# Tuning an antibody Fv against ribosomal protein bS16

The target is small ribosomal subunit protein bS16 from Desulforudis audaxviator.

Target sequence: MAVKIRLKRMGAKRDPFYRIVVSDARSPRDGRFIEQIGYYDPLEEPARISVDEAKARVWLQQGAQMTETVRSLFKKSGVLERLGAERAEERG

Starting Fv, with heavy (HC) and light (LC) chains each numbered sequentially: VH: QVQLVQSGAEVKKPGASVKVSCKGSGYTFRKSDAHWVRQAPGQRLEWIGEIAPKYGVARYNQKFKGRVTLTVDISASTAYMELSSLRSEDTAVYYCARLLHQGQLEDIWGQGTLVTVSS VL: DVVMTQSPLSLPVTPGEPASISCRSSQSLNSSNSLHNFNWYLQKPGQSPQLLIYGISNRYSGVPDRFSGSGSGTDFTLKISRVEAEDVGVYYCMQRLYEPVTFGQGTKVEIK

Predicted starting complex, target first:
Amino acid sequence: MAVKIRLKRMGAKRDPFYRIVVSDARSPRDGRFIEQIGYYDPLEEPARISVDEAKARVWLQQGAQMTETVRSLFKKSGVLERLGAERAEERG
Amino acid sequence: QVQLVQSGAEVKKPGASVKVSCKGSGYTFRKSDAHWVRQAPGQRLEWIGEIAPKYGVARYNQKFKGRVTLTVDISASTAYMELSSLRSEDTAVYYCARLLHQGQLEDIWGQGTLVTVSS
Amino acid sequence: DVVMTQSPLSLPVTPGEPASISCRSSQSLNSSNSLHNFNWYLQKPGQSPQLLIYGISNRYSGVPDRFSGSGSGTDFTLKISRVEAEDVGVYYCMQRLYEPVTFGQGTKVEIK
């Protein structure tokens, strides 16, 4: 089963925010998801991202693929850097 | 000014539940996370969890998962922490707090609520 | 969980003299993206914790300039250049880069 980490739109048309969710790659964008692992609010100043990094680490280790948008957010927020640092510390 | 006012001290028996309230004023409650931290007598501070009212997300220290529930009532500008199956080790002062972050440079703590668990 | 270890745990000081408190974390707290990865709090007797230093070295609003923070990686230091009577209390380091948020054991600063 292909699994992806993607954004699920929430909120109002002029006040959107997003859940960061793990879903089956075949699921519709606004469909059901397996687990929520964070949220993203682009309209906050500065934009706000919150990620449950323990859950994100588990799913990524199991082969979950990030959409391009999620990857960009995880990079900008330092999530990818921290997950990489934790992996290096574990050494094996 | 910005204030967090907590409910009063409570005395509970083992096995009971307690619900502590934290009323915020002087800021936009919906847009501010509420953190909960406790301190047993003479011990270090211990983070319980946080709740983000706008996004409907709570996160918990795994140590307390299954016994703690964080909720909010946005219309009352009040956060709640409920701890169930109380033990004597849960005797502590419980704090609510707004912790600073990049979009909010204020760090404000409630006055604390003493919860005593004794037979 | 990230373990935060403070040294010393008890620090008697003479007013007007410097004080220094160490905190070591069990994993690196370096971050280019966090304003609040590592922080110092003071809990005065009978009071709630109050923030002194956030993001390793940034003085919180209203905190006197005799307080300074430094460090990187796993090693952090809080310095008080001249201790005053109002500085007594328990100082806690805190990390908030990784969940759960964790605190050190505390360093009790008191006047000799």

All structures and outcomes here come from computation, and none was measured experimentally.

## 1. HC R59E

HC R59, in CDR-H2, hydrogen-bonds to target S50 and the V51 backbone and rests against D52. With glutamate, predicted binding is far weaker. No reliable pose emerges, plausibly because the substitution puts a negative charge beside target D52.

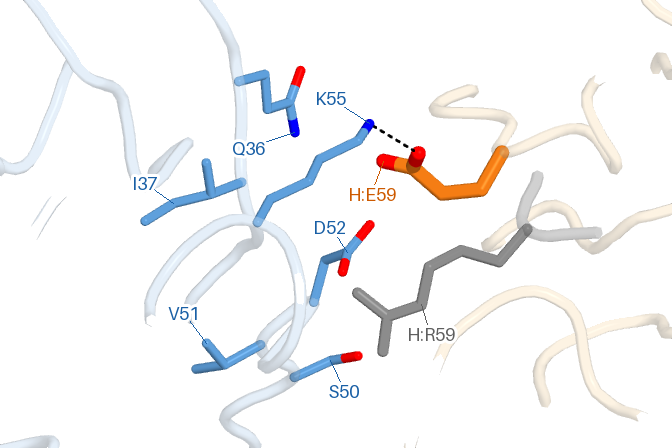
HC R59E near target S50, V51 and D52, with the old side chain gray, the new one orange and target residues blue. Throughout, dashed lines are the polar contacts of just the one model drawn; the description keeps to bonds found in a majority of the models.

## 2. HC D33V + Y55F + V57F + G103R

HC D33 forms a salt bridge with target R48, HC Y55 hydrogen-bonds to target D41, HC V57 contacts target Y39, and HC G103 grazes target E45 and P46. This mutant is a poorer predicted binder. HC F57 spreads across target Q36 to Y39 and HC R103 meets target P46, but the salt bridge and hydrogen bond disappear. Those losses may outweigh the added packing.

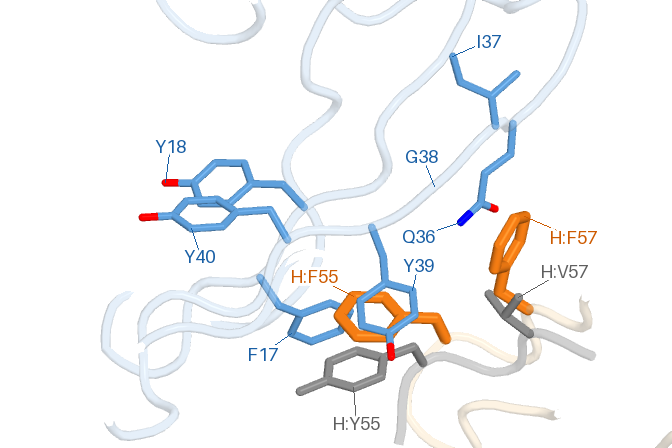
HC Y55F + V57F beside target F17 and Q36 to Y40.

## 3. HC D33V

Here only the aspartate paired with target R48 changes. The modelled interaction gets much weaker, with no dependable pose. The starting interface apparently relies on this CDR-H1 salt bridge, which valine cannot form.

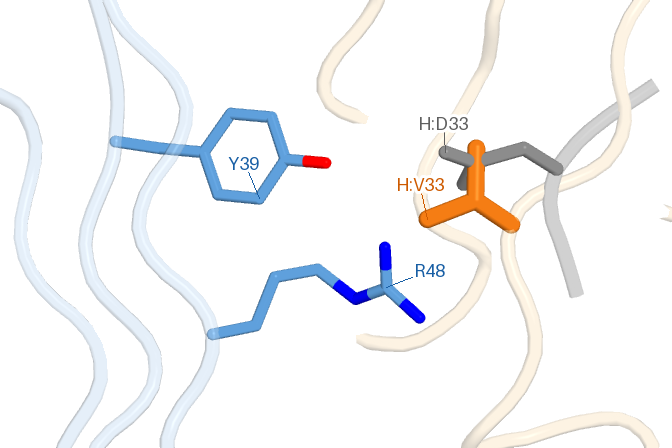
HC D33V with target Y39 and R48.

## 4. HC D33V + V57F + Q104K + LC Y98H

HC D33 and V57 contact target R48 and Y39, respectively. HC Q104 has no lasting partner, and LC Y98 lies against target R82 and E86. Predicted binding is about unchanged, so the starting design stays. HC F57 covers target Q36 to Y39, HC K104 reaches target P46, and HC H101 meets target R48. The accompanying substitutions seem to offset HC D33V, perhaps through this packing.

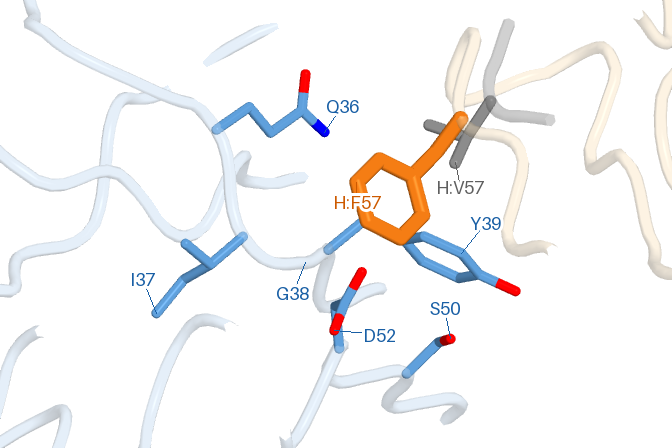
HC V57F alongside target Q36 to Y39.

## 5. HC Q102N

HC Q102, in CDR-H3, sits against target P46. Shortening it is expected to hurt slightly. Asparagine probably lacks the reach to hold the proline, and a new salt bridge from HC K31 to target E44 does not make up the difference.

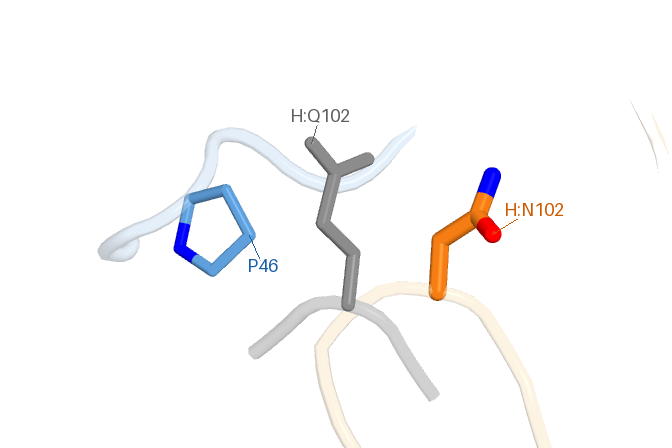
HC Q102N near target P46.

## 6. HC V57F

HC V57, in CDR-H2, touches only target Y39. Predicted binding is slightly stronger with phenylalanine, making this the best design so far. The ring extends along the target strand over Q36, I37, G38 and Y39. Glycine has no side chain, which likely leaves room for a flat ring to lie close.

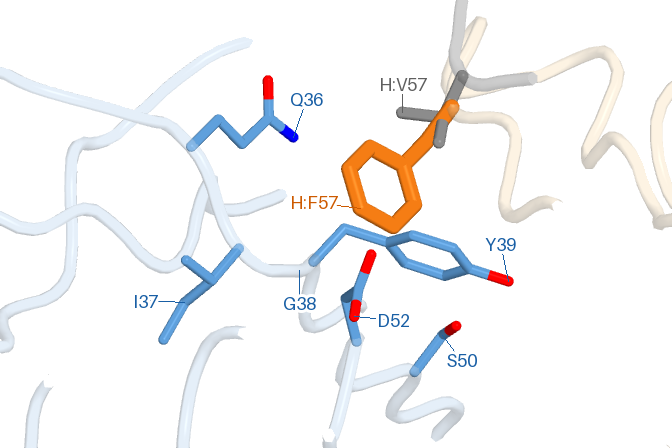
HC V57F with target Q36 to Y39, S50 and D52.

## 7. HC R59Q

HC R59 now hydrogen-bonds to the target V51 backbone and leans on D52. Glutamine gives a poorer predicted binder. It still touches target D52 and bonds to its backbone, so the missing charge is a likely cause. That fits the trend: neutral costs something, and negative costs more.

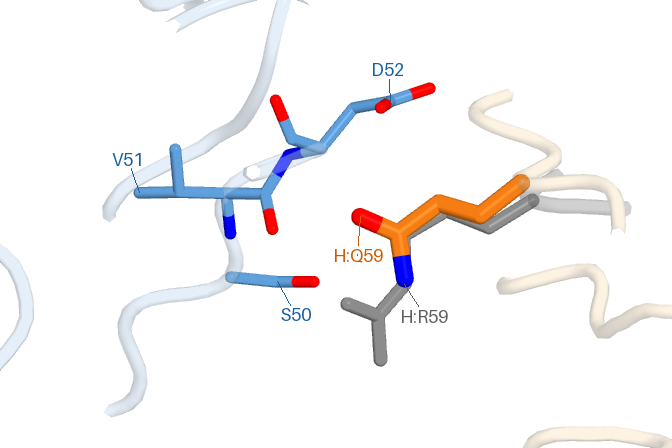
HC R59Q beside target S50, V51 and D52.

## 8. HC Q102W

Tryptophan replaces the glutamine lying against target P46. The modelled interaction gets weaker. The proline contact survives, so the contacts offer no clear explanation.

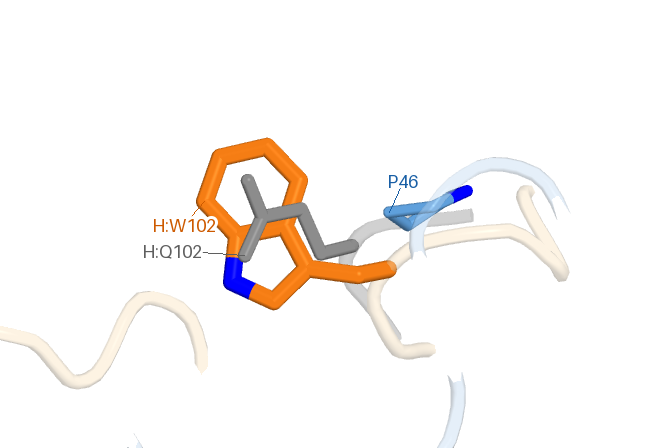
HC Q102W next to target P46.

## 9. HC K31R + D33V + Q102N + LC N33Y

The HC K31 backbone and HC D33 engage target R48, HC Q102 contacts target P46, and LC N33 skims target K75 to G78. Predicted binding stays about level, and the set is dropped. HC R31 pairs with target D15 and E44, while LC Y33 hydrogen-bonds to target R82. These gains may balance the lost HC D33 salt bridge and looser proline contact.

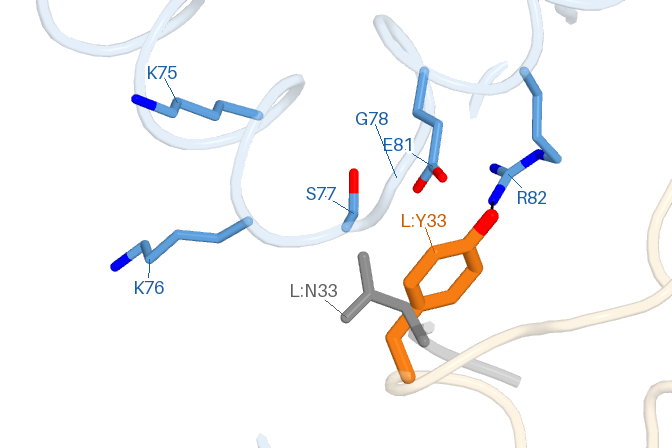
LC N33Y near target K75 to G78, E81 and R82.

## 10. LC L97K

LC L97, in CDR-L3, rests on target R82. Lysine makes little predicted difference and is not kept. It retains that contact and adds a salt bridge to target E81, but LC Y98 loses target E86, possibly an even trade.

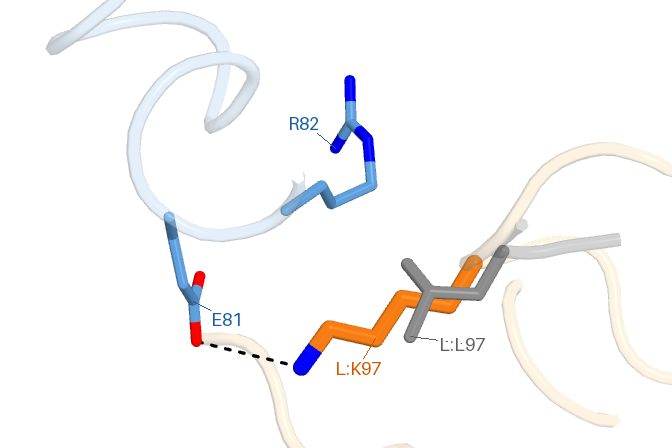
LC L97K with target E81 and R82.

## 11. HC E50L + K54N + G103Q + LC Y98K

HC K54 forms salt bridges with target D15, D41 and E44. HC E50 and G103 brush target S50 and P46, respectively, and LC Y98 contacts target R82 and E86. The mutant is a far poorer predicted binder. HC Q103 gains hydrogen bonds and LC K98 pairs with target E89, but HC N54 leaves the acidic cluster and HC D33 loses its salt bridge. The missing charge pairs are plausible culprits, though no substitution is isolated.

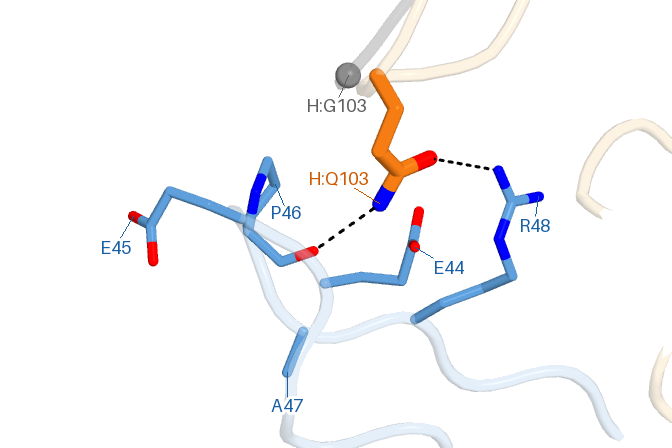
HC G103Q beside target E44 to R48.

## 12. HC K31N + F57H + G103V + LC S32H

The HC K31 backbone bonds to target R48, and HC F57 covers target Q36 to Y39. HC G103 and LC S32 lightly touch target P46 and E81, respectively. Predicted binding is much weaker, and the complex cannot be placed reliably. Smaller, more polar histidine may suit the strand poorly, but the other substitutions could share the blame.

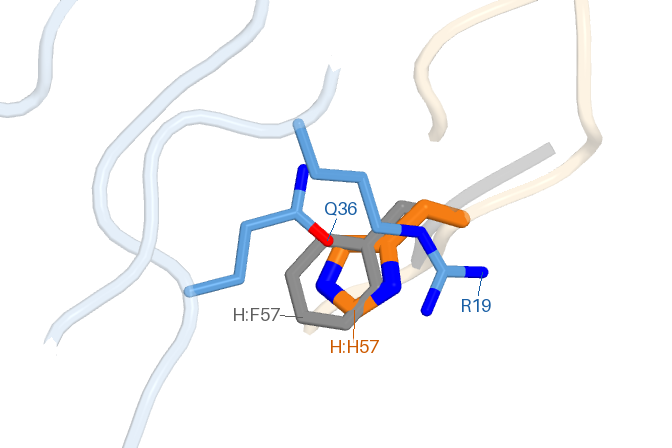
HC F57H near target R19 and Q36, with the old binder overlaid on the new pose.

## 13. HC F57R

Arginine replaces the ring spanning target Q36 to Y39. This is expected to hurt badly, and no trustworthy pose results. Since valine works and phenylalanine does slightly better, the patch seems to prefer a nonpolar partner.

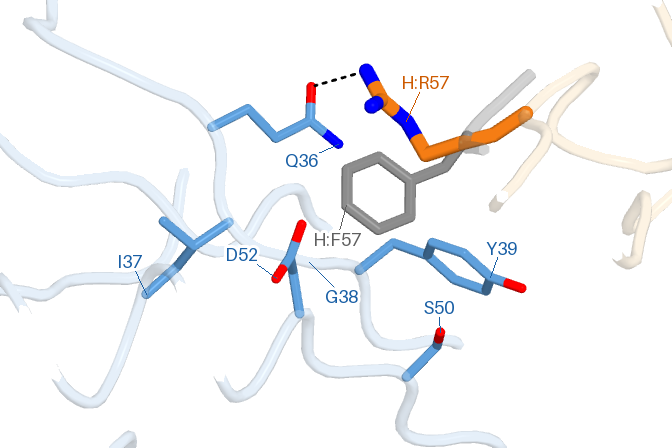
HC F57R alongside target Q36 to Y39.

## 14. LC S31K

LC S31, in CDR-L1, has no persistent target contact. The modelled interaction is essentially unchanged, so serine stays. Lysine reaches target E81, but as in mutant 10, this salt bridge brings no net gain, perhaps because water competes for the charges.

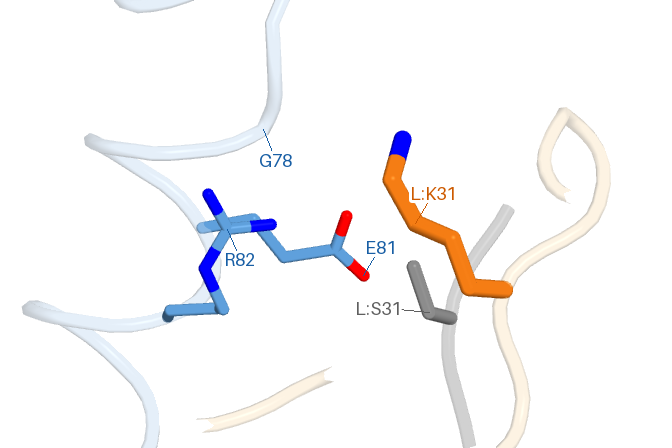
LC S31K near target G78, E81 and R82.

## 15. LC E99Q

LC E99, in CDR-L3, sits close to target D52, another acid. The glutamine mutant is a better predicted binder and becomes the best design so far. The amide hydrogen-bonds to the target backbone at V51 and E53 and nestles against E53. It likely relieves repulsion while supplying a hydrogen-bond donor that glutamate lacks.

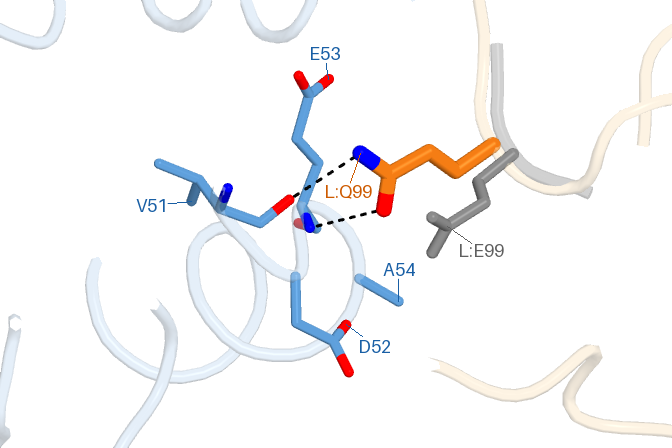
LC E99Q with target V51 to A54.

## 16. HC G56D + LC N33Y + H36Y + V101I

None of these positions currently holds a stable target contact. Predicted binding hardly moves, and the set is left behind. LC Y33 settles against target K76 to G78 and E81, while the other new side chains stay unengaged. Losing the backbone hydrogen bond from HC K31 to target R48 may cancel any gain.

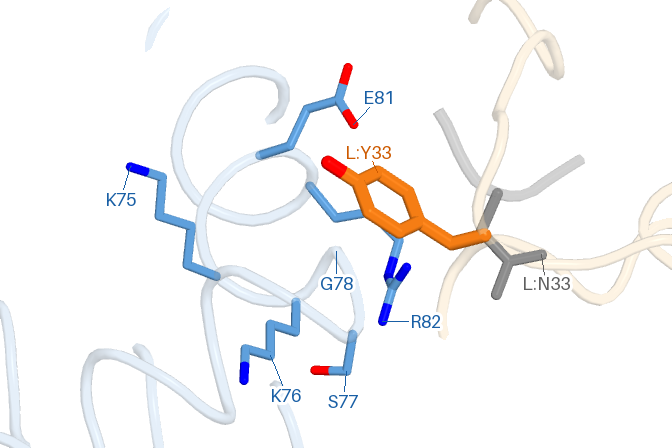
LC N33Y beside target K75 to G78, E81 and R82.

## 17. LC Y98H

LC Y98 lies on the target helix at R82 and E86. Histidine gives a comparable predicted binder and is not adopted. It only grazes those residues, suggesting that this packing contributes little.

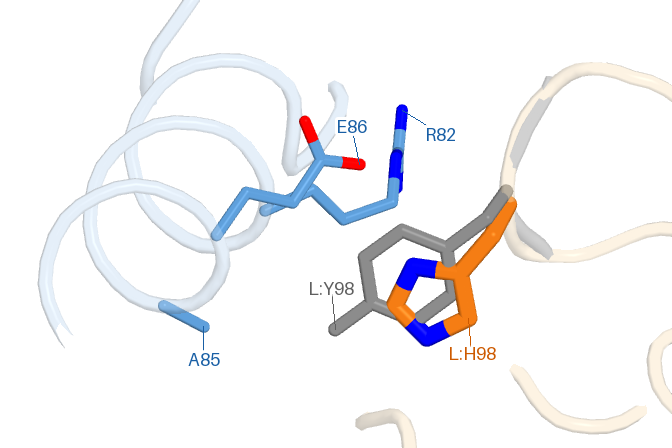
LC Y98H near target R82, A85 and E86.

## 18. HC D33V + A34T + G56D + LC N33Y

HC D33 pairs with target R48, while the other positions have no consistent partner. The modelled interaction gets slightly stronger, and the set is kept. HC D56 forms a salt bridge with target R19, and LC Y33 adds a hydrogen bond to target E81 to its packing. Neither bond appears in mutant 16, and together they may outweigh the lost HC D33 salt bridge. HC T34 stays off the target, and no single substitution can be credited.

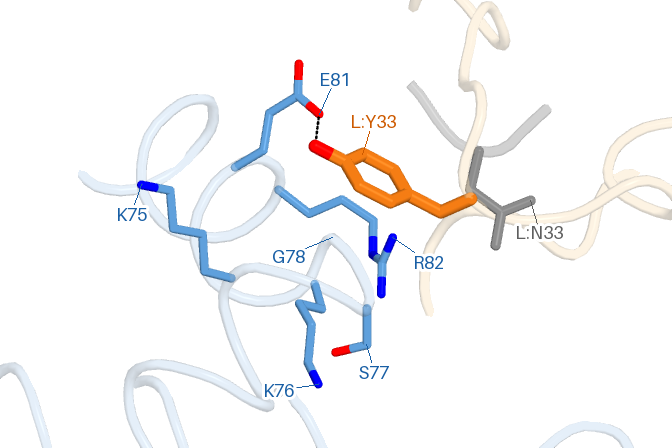
LC N33Y with target K75 to G78, E81 and R82.

## What the predictions favor

The best design overall carries HC D33V + A34T + G56D + V57F + LC N33Y + E99Q. It is a far better predicted binder than the start, with a confidently modelled interface.

Final sequence: VH: QVQLVQSGAEVKKPGASVKVSCKGSGYTFRKSVTHWVRQAPGQRLEWIGEIAPKYDFARYNQKFKGRVTLTVDISASTAYMELSSLRSEDTAVYYCARLLHQGQLEDIWGQGTLVTVSS VL: DVVMTQSPLSLPVTPGEPASISCRSSQSLNSSYSLHNFNWYLQKPGQSPQLLIYGISNRYSGVPDRFSGSGSGTDFTLKISRVEAEDVGVYYCMQRLYQPVTFGQGTKVEIK

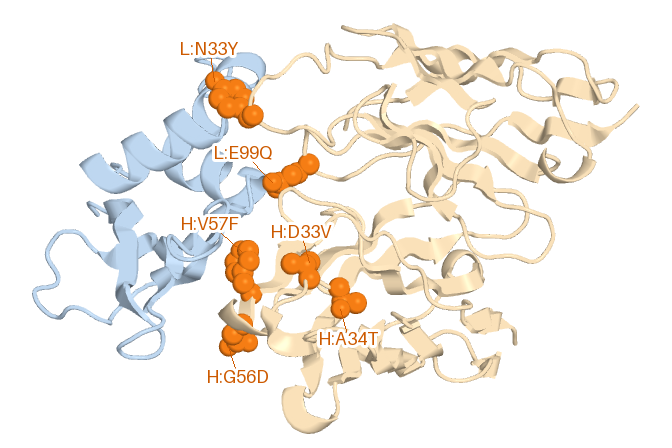
The whole final complex, with the target pale blue, the binder pale orange and side chains that differ from the start as orange spheres.

CDR-H2 carries much of the modelled interface. The predictions favor a nonpolar ring at HC 57 over target Q36 to Y39, and arginine at HC 59 beside target D52. They also support keeping HC K54 among target D15, D41 and E44, and HC Y55 bonded to target D41, although both were changed only in combinations.

Elsewhere, they favor glutamine at LC 99 for the target backbone around D52, and at HC 102 against target P46. HC D56 and LC Y33 are supported only as part of a set.

They argue against acids near target D52, arginine at HC 57, and removing HC D33 without compensating contacts. Lysines that pair with target E81 bring no predicted benefit.